Student: The target is the minor tail protein from Nymbaxtervirinae, possibly just one domain of it: MAKIESGTGFWLHTPRDVDPRSPSWFNANVGYQIEDGVLRLYFVTTTEHEADKYGNEQTTSNELMAVYGPGGWLKLDFTRGEPQGT

The starting binder is a nanobody: QVQLVESGGGLVQAGGSLRLSCAASGIDFYFYMMAWYRQDPGKQRALVARILYRGSTDYDDSVKGRFTISRDNAKNTVHLQMNSLKPEDTAVYYCNAESYTSDDDYWGQGTQVTVSS

Structure prediction before any mutation:
Amino acid sequence: MAKIESGTGFWLHTPRDVDPRSPSWFNANVGYQIEDGVLRLYFVTTTEHEADKYGNEQTTSNELMAVYGPGGWLKLDFTRGEPQGT
Amino acid sequence: QVQLVESGGGLVQAGGSLRLSCAASGIDFYFYMMAWYRQDPGKQRALVARILYRGSTDYDDSVKGRFTISRDNAKNTVHLQMNSLKPEDTAVYYCNAESYTSDDDYWGQGTQVTVSS
Repeated sequence: MAKIESGTGFWLHTPRDVDPRSPSWFNANVGYQIEDGVLRLYFVTTTEHEADKYGNEQTTSNELMAVYGPGGWLKLDFTRGEPQGT
Repeated sequence: QVQLVESGGGLVQAGGSLRLSCAASGIDFYFYMMAWYRQDPGKQRALVARILYRGSTDYDDSVKGRFTISRDNAKNTVHLQMNSLKPEDTAVYYCNAESYTSDDDYWGQGTQVTVSS
């Protein structure tokens, strides 16, 4: 099973132009998982806290954001930065 | 323009309850993690609770079991139900919205909570 990856912002390229509710760039807190041509995006959050009695200093949670079937997406591009504001 | 407006703060006796509200405008609520932070005099803001779009929550250990964060995505509002209040809960509480589609971070003006003995 593919792991959910996060920590680097990326551009999502799809075959169709624009879903008004789906932006093109996602920041480092969006996770992705690719399995059998299906792309899944996740809202990821990590909370830092004092180390507990087991040494854990972080709690991570995530929720499914979107699923793109095969043919519904083209690539994730990690080489471009956040969109310019102007 | 993005705007976060808090309400519901005030003076309450220890053991009492308050409900904070935050009304958000100018954002697509779907792409935002919402949170409440507190600020004590002379300190940096500290996370109290956060909530993702579909309702996953995380709480500071000091408030677990006493505070409940919730969001109403149809109304673009976030609430913090504060029960069993203690004098150490006295602080300014801030609503926060953190984007998943930019590096932008938004804050309300804050609402004072004062818990008397």

Where do they meet?

Tutor: Mostly on the target's strands. Numbering runs sequentially along each chain, not by an antibody scheme. In the binder's CDR1 loop, Tyr30 rests on target Phe43 and Met65. CDR2 meets target Thr45 and Thr47 and gathers hydrogen bonds around Glu63, while CDR3 lies against target Phe26, Asn27, Asn29, Val30 and Phe43. The structures and the direction of every binding change are computed, with no confirming measurement.

Student: What do Leu52→His, Asp58→Ser and Tyr100→Ser do to the binder?

Tutor: Together they are predicted to destabilize the complex greatly. Originally, Leu52 packs against target Thr45 and Glu63, Asp58 hydrogen-bonds to target Thr47, and Tyr100 covers target Asn29, Val30 and Phe43. The variant has no reliable pose, and no single substitution can be blamed.

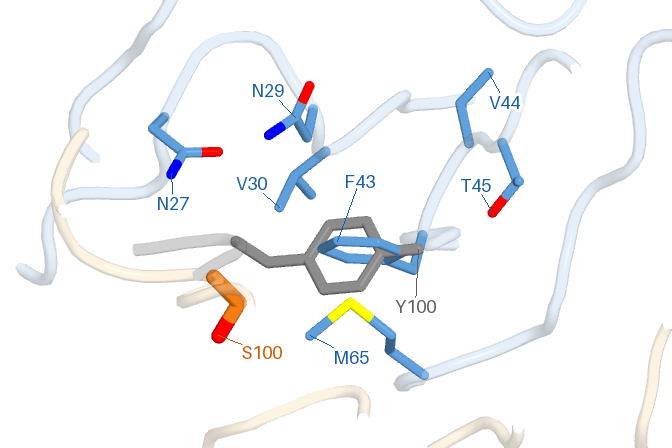
Tyr100→Ser, with the old side chain gray, the new one orange, and target residues including Val30 and Phe43 blue. Here and below, any dashes link polar atoms that lie close in one sampled model; the text counts only contacts that most of the models share.

Student: And Tyr100→Leu alone?

Tutor: Strong destabilization is predicted. Leucine is hydrophobic but has neither tyrosine's ring nor its hydroxyl, the likely donor to the backbone of target Val44. Its placement is uncertain, but greasiness alone seems insufficient here.

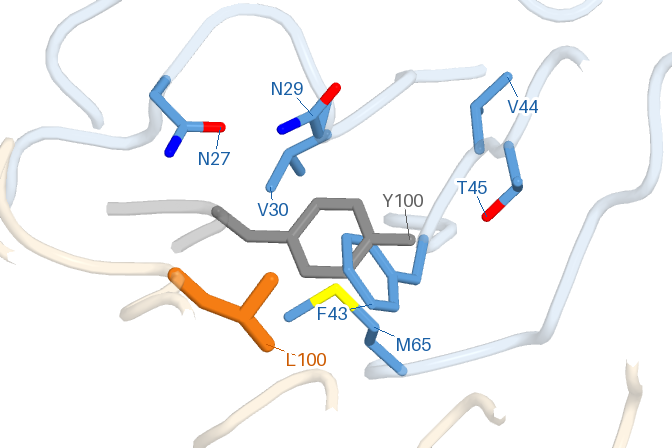
Tyr100→Leu beside target Asn29, Val30, Phe43 and Val44.

Student: What about Tyr30→Arg, Arg54→Phe and Ser99→Leu?

Tutor: This step is predicted to destabilize the complex severely. Beforehand, Tyr30 and Arg54 hydrogen-bond to the target backbone at Met65 and Leu64 respectively, and Ser99's backbone bonds to target Asn27. Without a dependable new pose, the cause stays open.

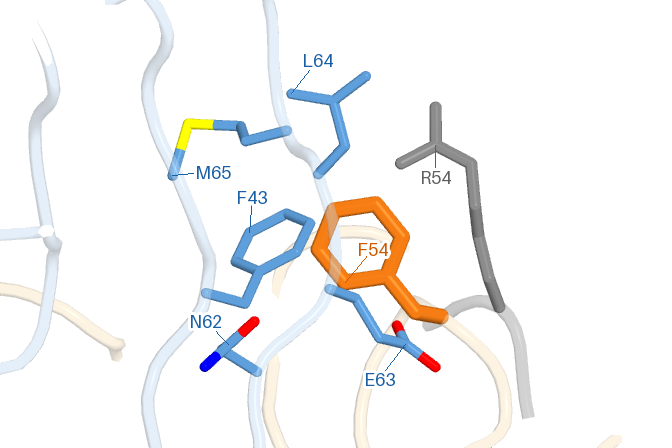
Arg54→Phe, laid onto the earlier design's pose, near target Glu63 and Leu64.

Student: How about Tyr30→Lys, Phe31→Trp and Arg54→Tyr?

Tutor: They are predicted to destabilize the complex. Trp31 packs against target Phe26, Phe43 and Met65, where Phe31 makes only glancing contact. However, Lys30 merely grazes Phe43, and the hydrogen bonds from binder positions 30, 54 and 100 to the target backbone at Met65, Leu64 and Val44 disappear. Those losses may outweigh the added packing.

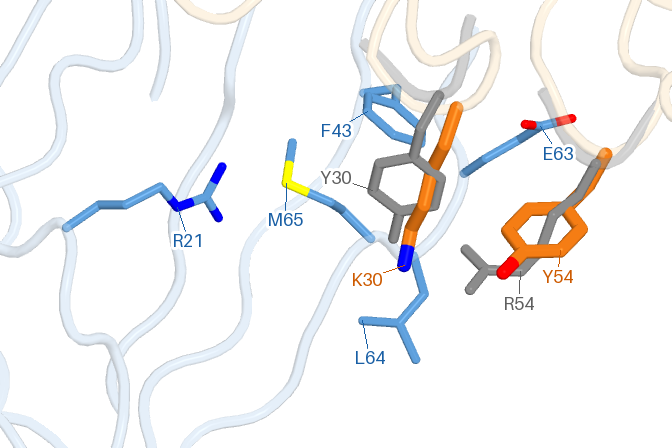
Arg54→Tyr and Tyr30→Lys with target Phe43, Glu63, Leu64 and Met65.

Student: What happens with Met33→Tyr?

Tutor: The prediction is a much less stable complex. Met33 lies against target Thr45, and the variant cannot be placed reliably. A rigid ring may not fit where a flexible chain does.

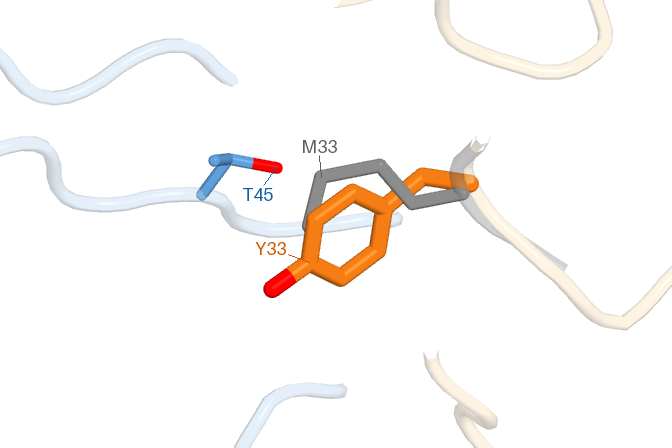
Met33→Tyr next to target Thr45.

Student: And Phe31→Leu, Leu52→Phe and Arg54→Lys?

Tutor: These are predicted to destabilize the complex sharply, leaving no trustworthy pose. Though chemically conservative, they reshape two side chains that lean on target Glu63 and one that brushes target Phe26 and Met65.

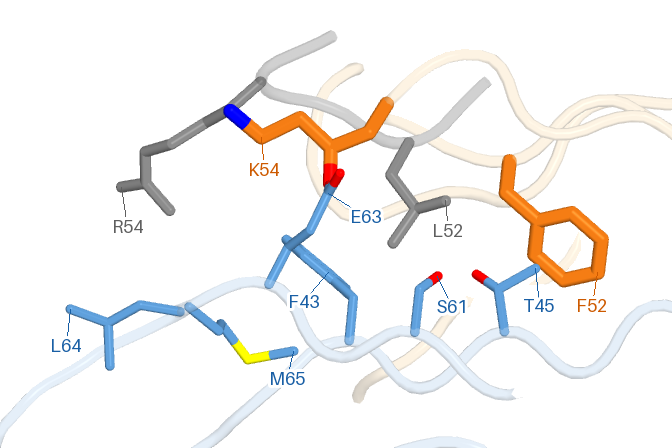
Leu52→Phe and Arg54→Lys near target Thr45, Glu63 and Leu64.

Student: What does Ser56→Thr do?

Tutor: It is predicted to stabilize the complex, so this variant replaces the start as the working design. Both residues pack against target Glu63 and hydrogen-bond to it through backbone and side chain. The contacts do not explain the gain, though threonine's branching might steady the loop.

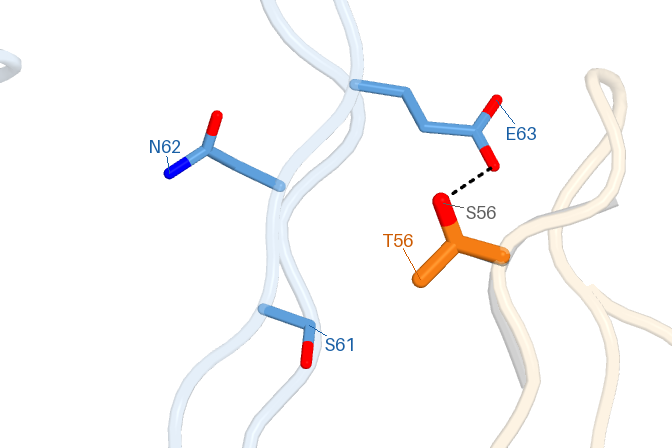
Ser56→Thr beside target Ser61, Asn62 and Glu63.

Student: On that background, what about Phe31→Leu alone?

Tutor: A large destabilization is predicted. Phe31 only brushes target Phe26 and Met65, but Leu31 makes no lasting contact, and binder Tyr100 loses its bond to target Val44. The ring may help position its neighbours.

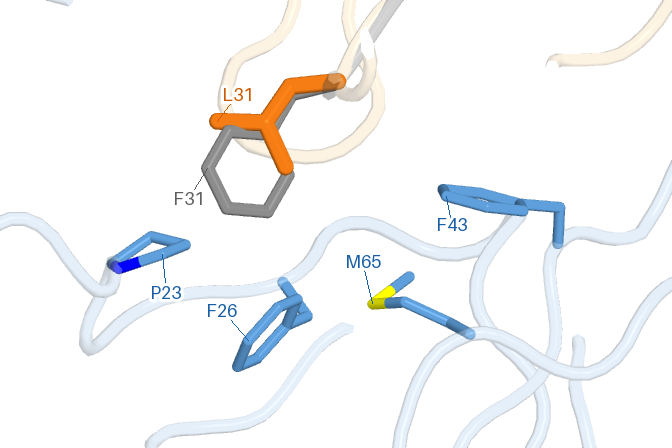
Phe31→Leu with target Phe26, Phe43 and Met65.

Student: And Arg50→Asp?

Tutor: That charge reversal is predicted to destabilize the complex. Asp50 hydrogen-bonds to target Thr47 but gives up arginine's packing against target Thr45, suggesting that the long side chain is useful.

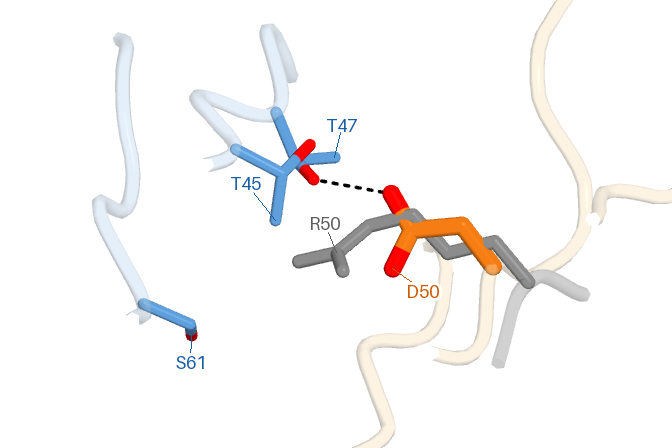
Arg50→Asp near target Thr45, Thr47 and Ser61.

Student: What comes of Tyr53→Pro, Tyr100→Phe and Asp105→Asn?

Tutor: The combination is predicted to stabilize the complex, and all three enter the working design. Pro53 rests on target Phe43, as Tyr53 does going into this step. Phe100 loses the bond to target Val44 but keeps the ring's packing and the backbone bond with target Asn27. Position 105 makes no stable contact either way. Elsewhere, binder Phe31 gains packing against Phe43, and binder Tyr30 stops packing against Met65. No substitution can take sole credit, but the contrast with Leu100 suggests that the ring matters more than the hydroxyl.

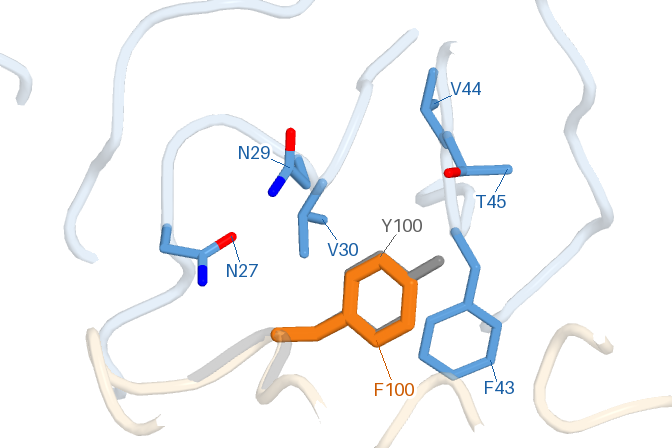
Tyr100→Phe among target Asn27, Asn29, Val30, Phe43 and Val44.

Student: How does Tyr30→Gln fare?

Tutor: Stabilization is predicted, and Gln30 joins the working design. It only skims target Phe43, where tyrosine packs, while binder Thr56 regains packing against target Glu63 that has lapsed in the preceding model. Perhaps the smaller residue lets CDR2 settle, but the contacts give no firm explanation.

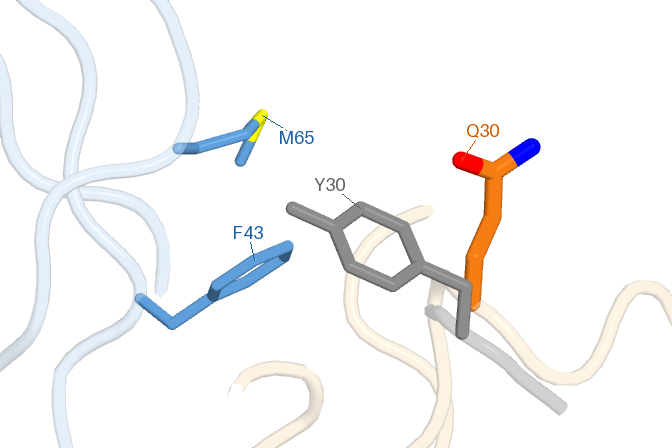
Tyr30→Gln beside target Phe43 and Met65.

Student: What about Leu52→Arg?

Tutor: It is predicted to destabilize the complex. Leucine now packs against target Thr45, Asn62 and Glu63. Arginine keeps only the Thr45 packing and hydrogen-bonds to target Thr45 and Ser61, while binder Arg50 loses its own bond to Thr45. The new bonds apparently fail to repay what they displace.

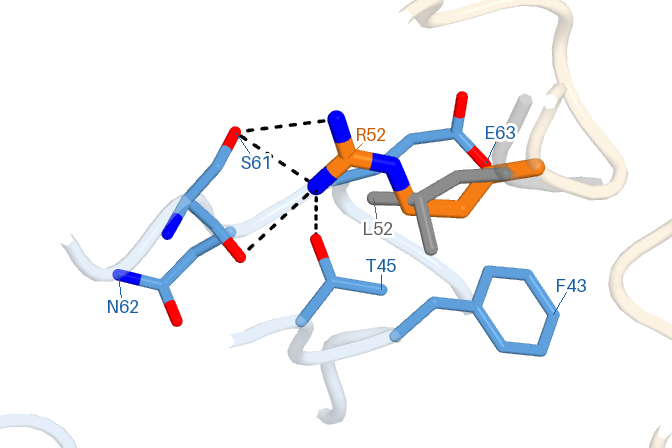
Leu52→Arg with target Thr45, Ser61, Asn62 and Glu63.

Student: And Pro53→Leu?

Tutor: The complex is predicted to become far less stable. Proline sits against target Phe43, and the leucine variant has no credible pose. Size alone is an unlikely cause, since tyrosine fits in earlier designs; loop shape may matter.

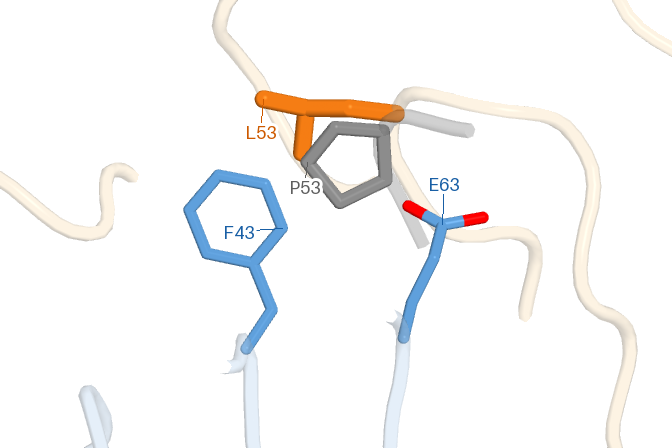
Pro53→Leu near target Phe43 and Glu63.

Student: What does Leu52→Pro do?

Tutor: It is predicted to destabilize the complex greatly. Of leucine's contacts, only a faint touch on target Thr45 remains. Binder Arg50 loses its hold on Thr45, and binder Phe31 its packing against Phe43, although binder Asp58 gains packing against Thr47. Leucine seems to support the contacts around it.

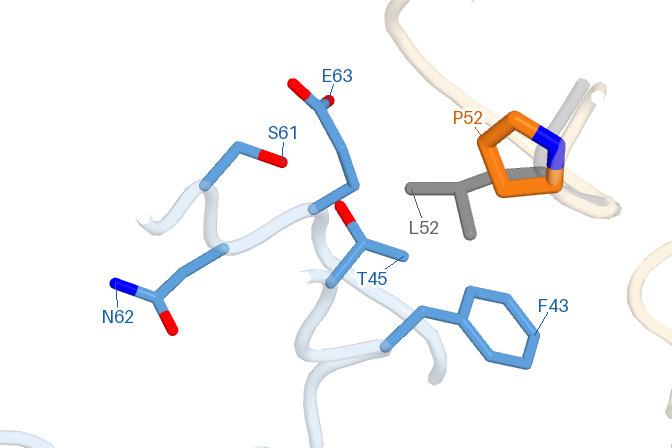
Leu52→Pro beside target Thr45, Asn62 and Glu63.

Student: How about Met33→Ser, Arg50→Ser and Thr56→Glu?

Tutor: Severe destabilization is predicted, with no reliable pose. The serines shorten two side chains covering target Thr45, and Glu56 would bring a negative charge beside target Glu63. Either could hurt, but this step cannot separate them.

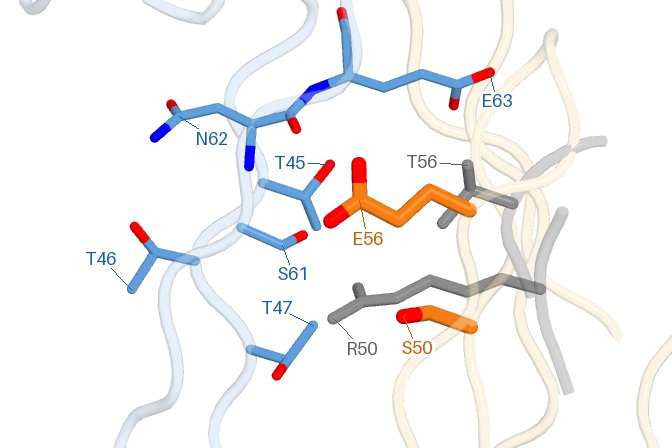
Thr56→Glu and Arg50→Ser with target Thr45, Thr47 and Glu63.

Student: And Ser99→Arg?

Tutor: This is predicted to destabilize the complex strongly, and the variant's position is uncertain. Ser99 bonds to target Asn27 through its backbone, which arginine could also supply, so the contacts leave the result unexplained.

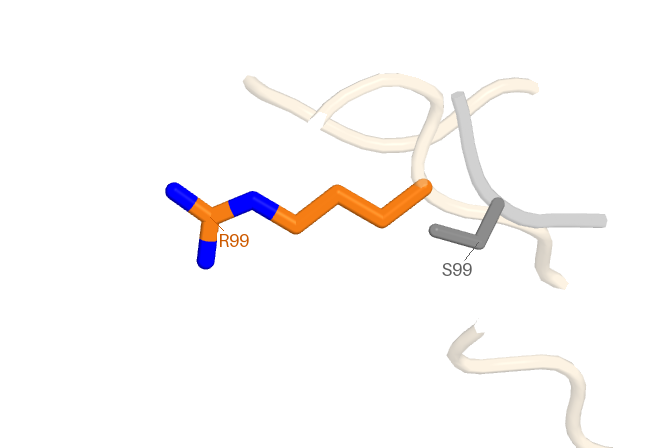
Ser99→Arg, with no target residue near enough to be drawn.

Student: Which design comes out best overall?

Tutor: The working design carrying Tyr30→Gln, Tyr53→Pro, Ser56→Thr, Tyr100→Phe and Asp105→Asn. Its interface is confidently modelled, and its complex is predicted to be far more stable than the starting one.

Its sequence is: QVQLVESGGGLVQAGGSLRLSCAASGIDFQFYMMAWYRQDPGKQRALVARILPRGTTDYDDSVKGRFTISRDNAKNTVHLQMNSLKPEDTAVYYCNAESFTSDDNYWGQGTQVTVSS

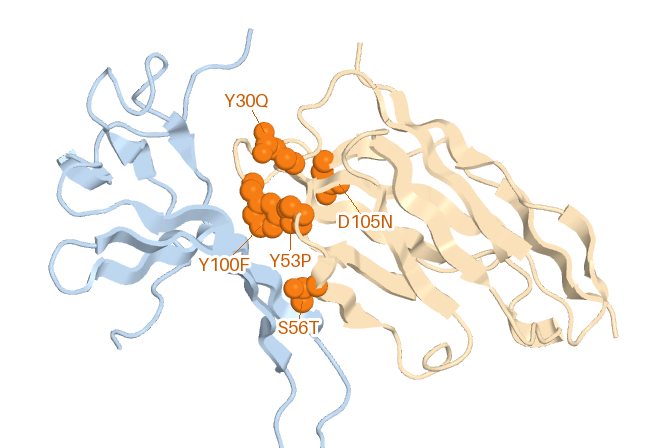
The final complex, with the target pale blue, the binder pale orange, and side chains that differ from the start as orange spheres.

Student: So what does this target want from a binder?

Tutor: Around target Phe43, the predictions favor aromatic rings at binder positions 31 and 100, with Pro53 alongside and glutamine rather than tyrosine at 30. Over target Thr45 and Thr47, they favor the binder's flexible Met33, long Arg50 and aliphatic Leu52. Target Glu63 takes backbone hydrogen bonds from binder residues 54 to 56 and suits a small hydroxyl side chain at 56, preferably threonine, while target Asn27 pairs with the CDR3 backbone.

They disfavor leucine at binder positions 31, 53 or 100, tyrosine at 33, aspartate at 50, arginine or proline at 52, and arginine at 99. They also warn against trading established packing for a new hydrogen bond.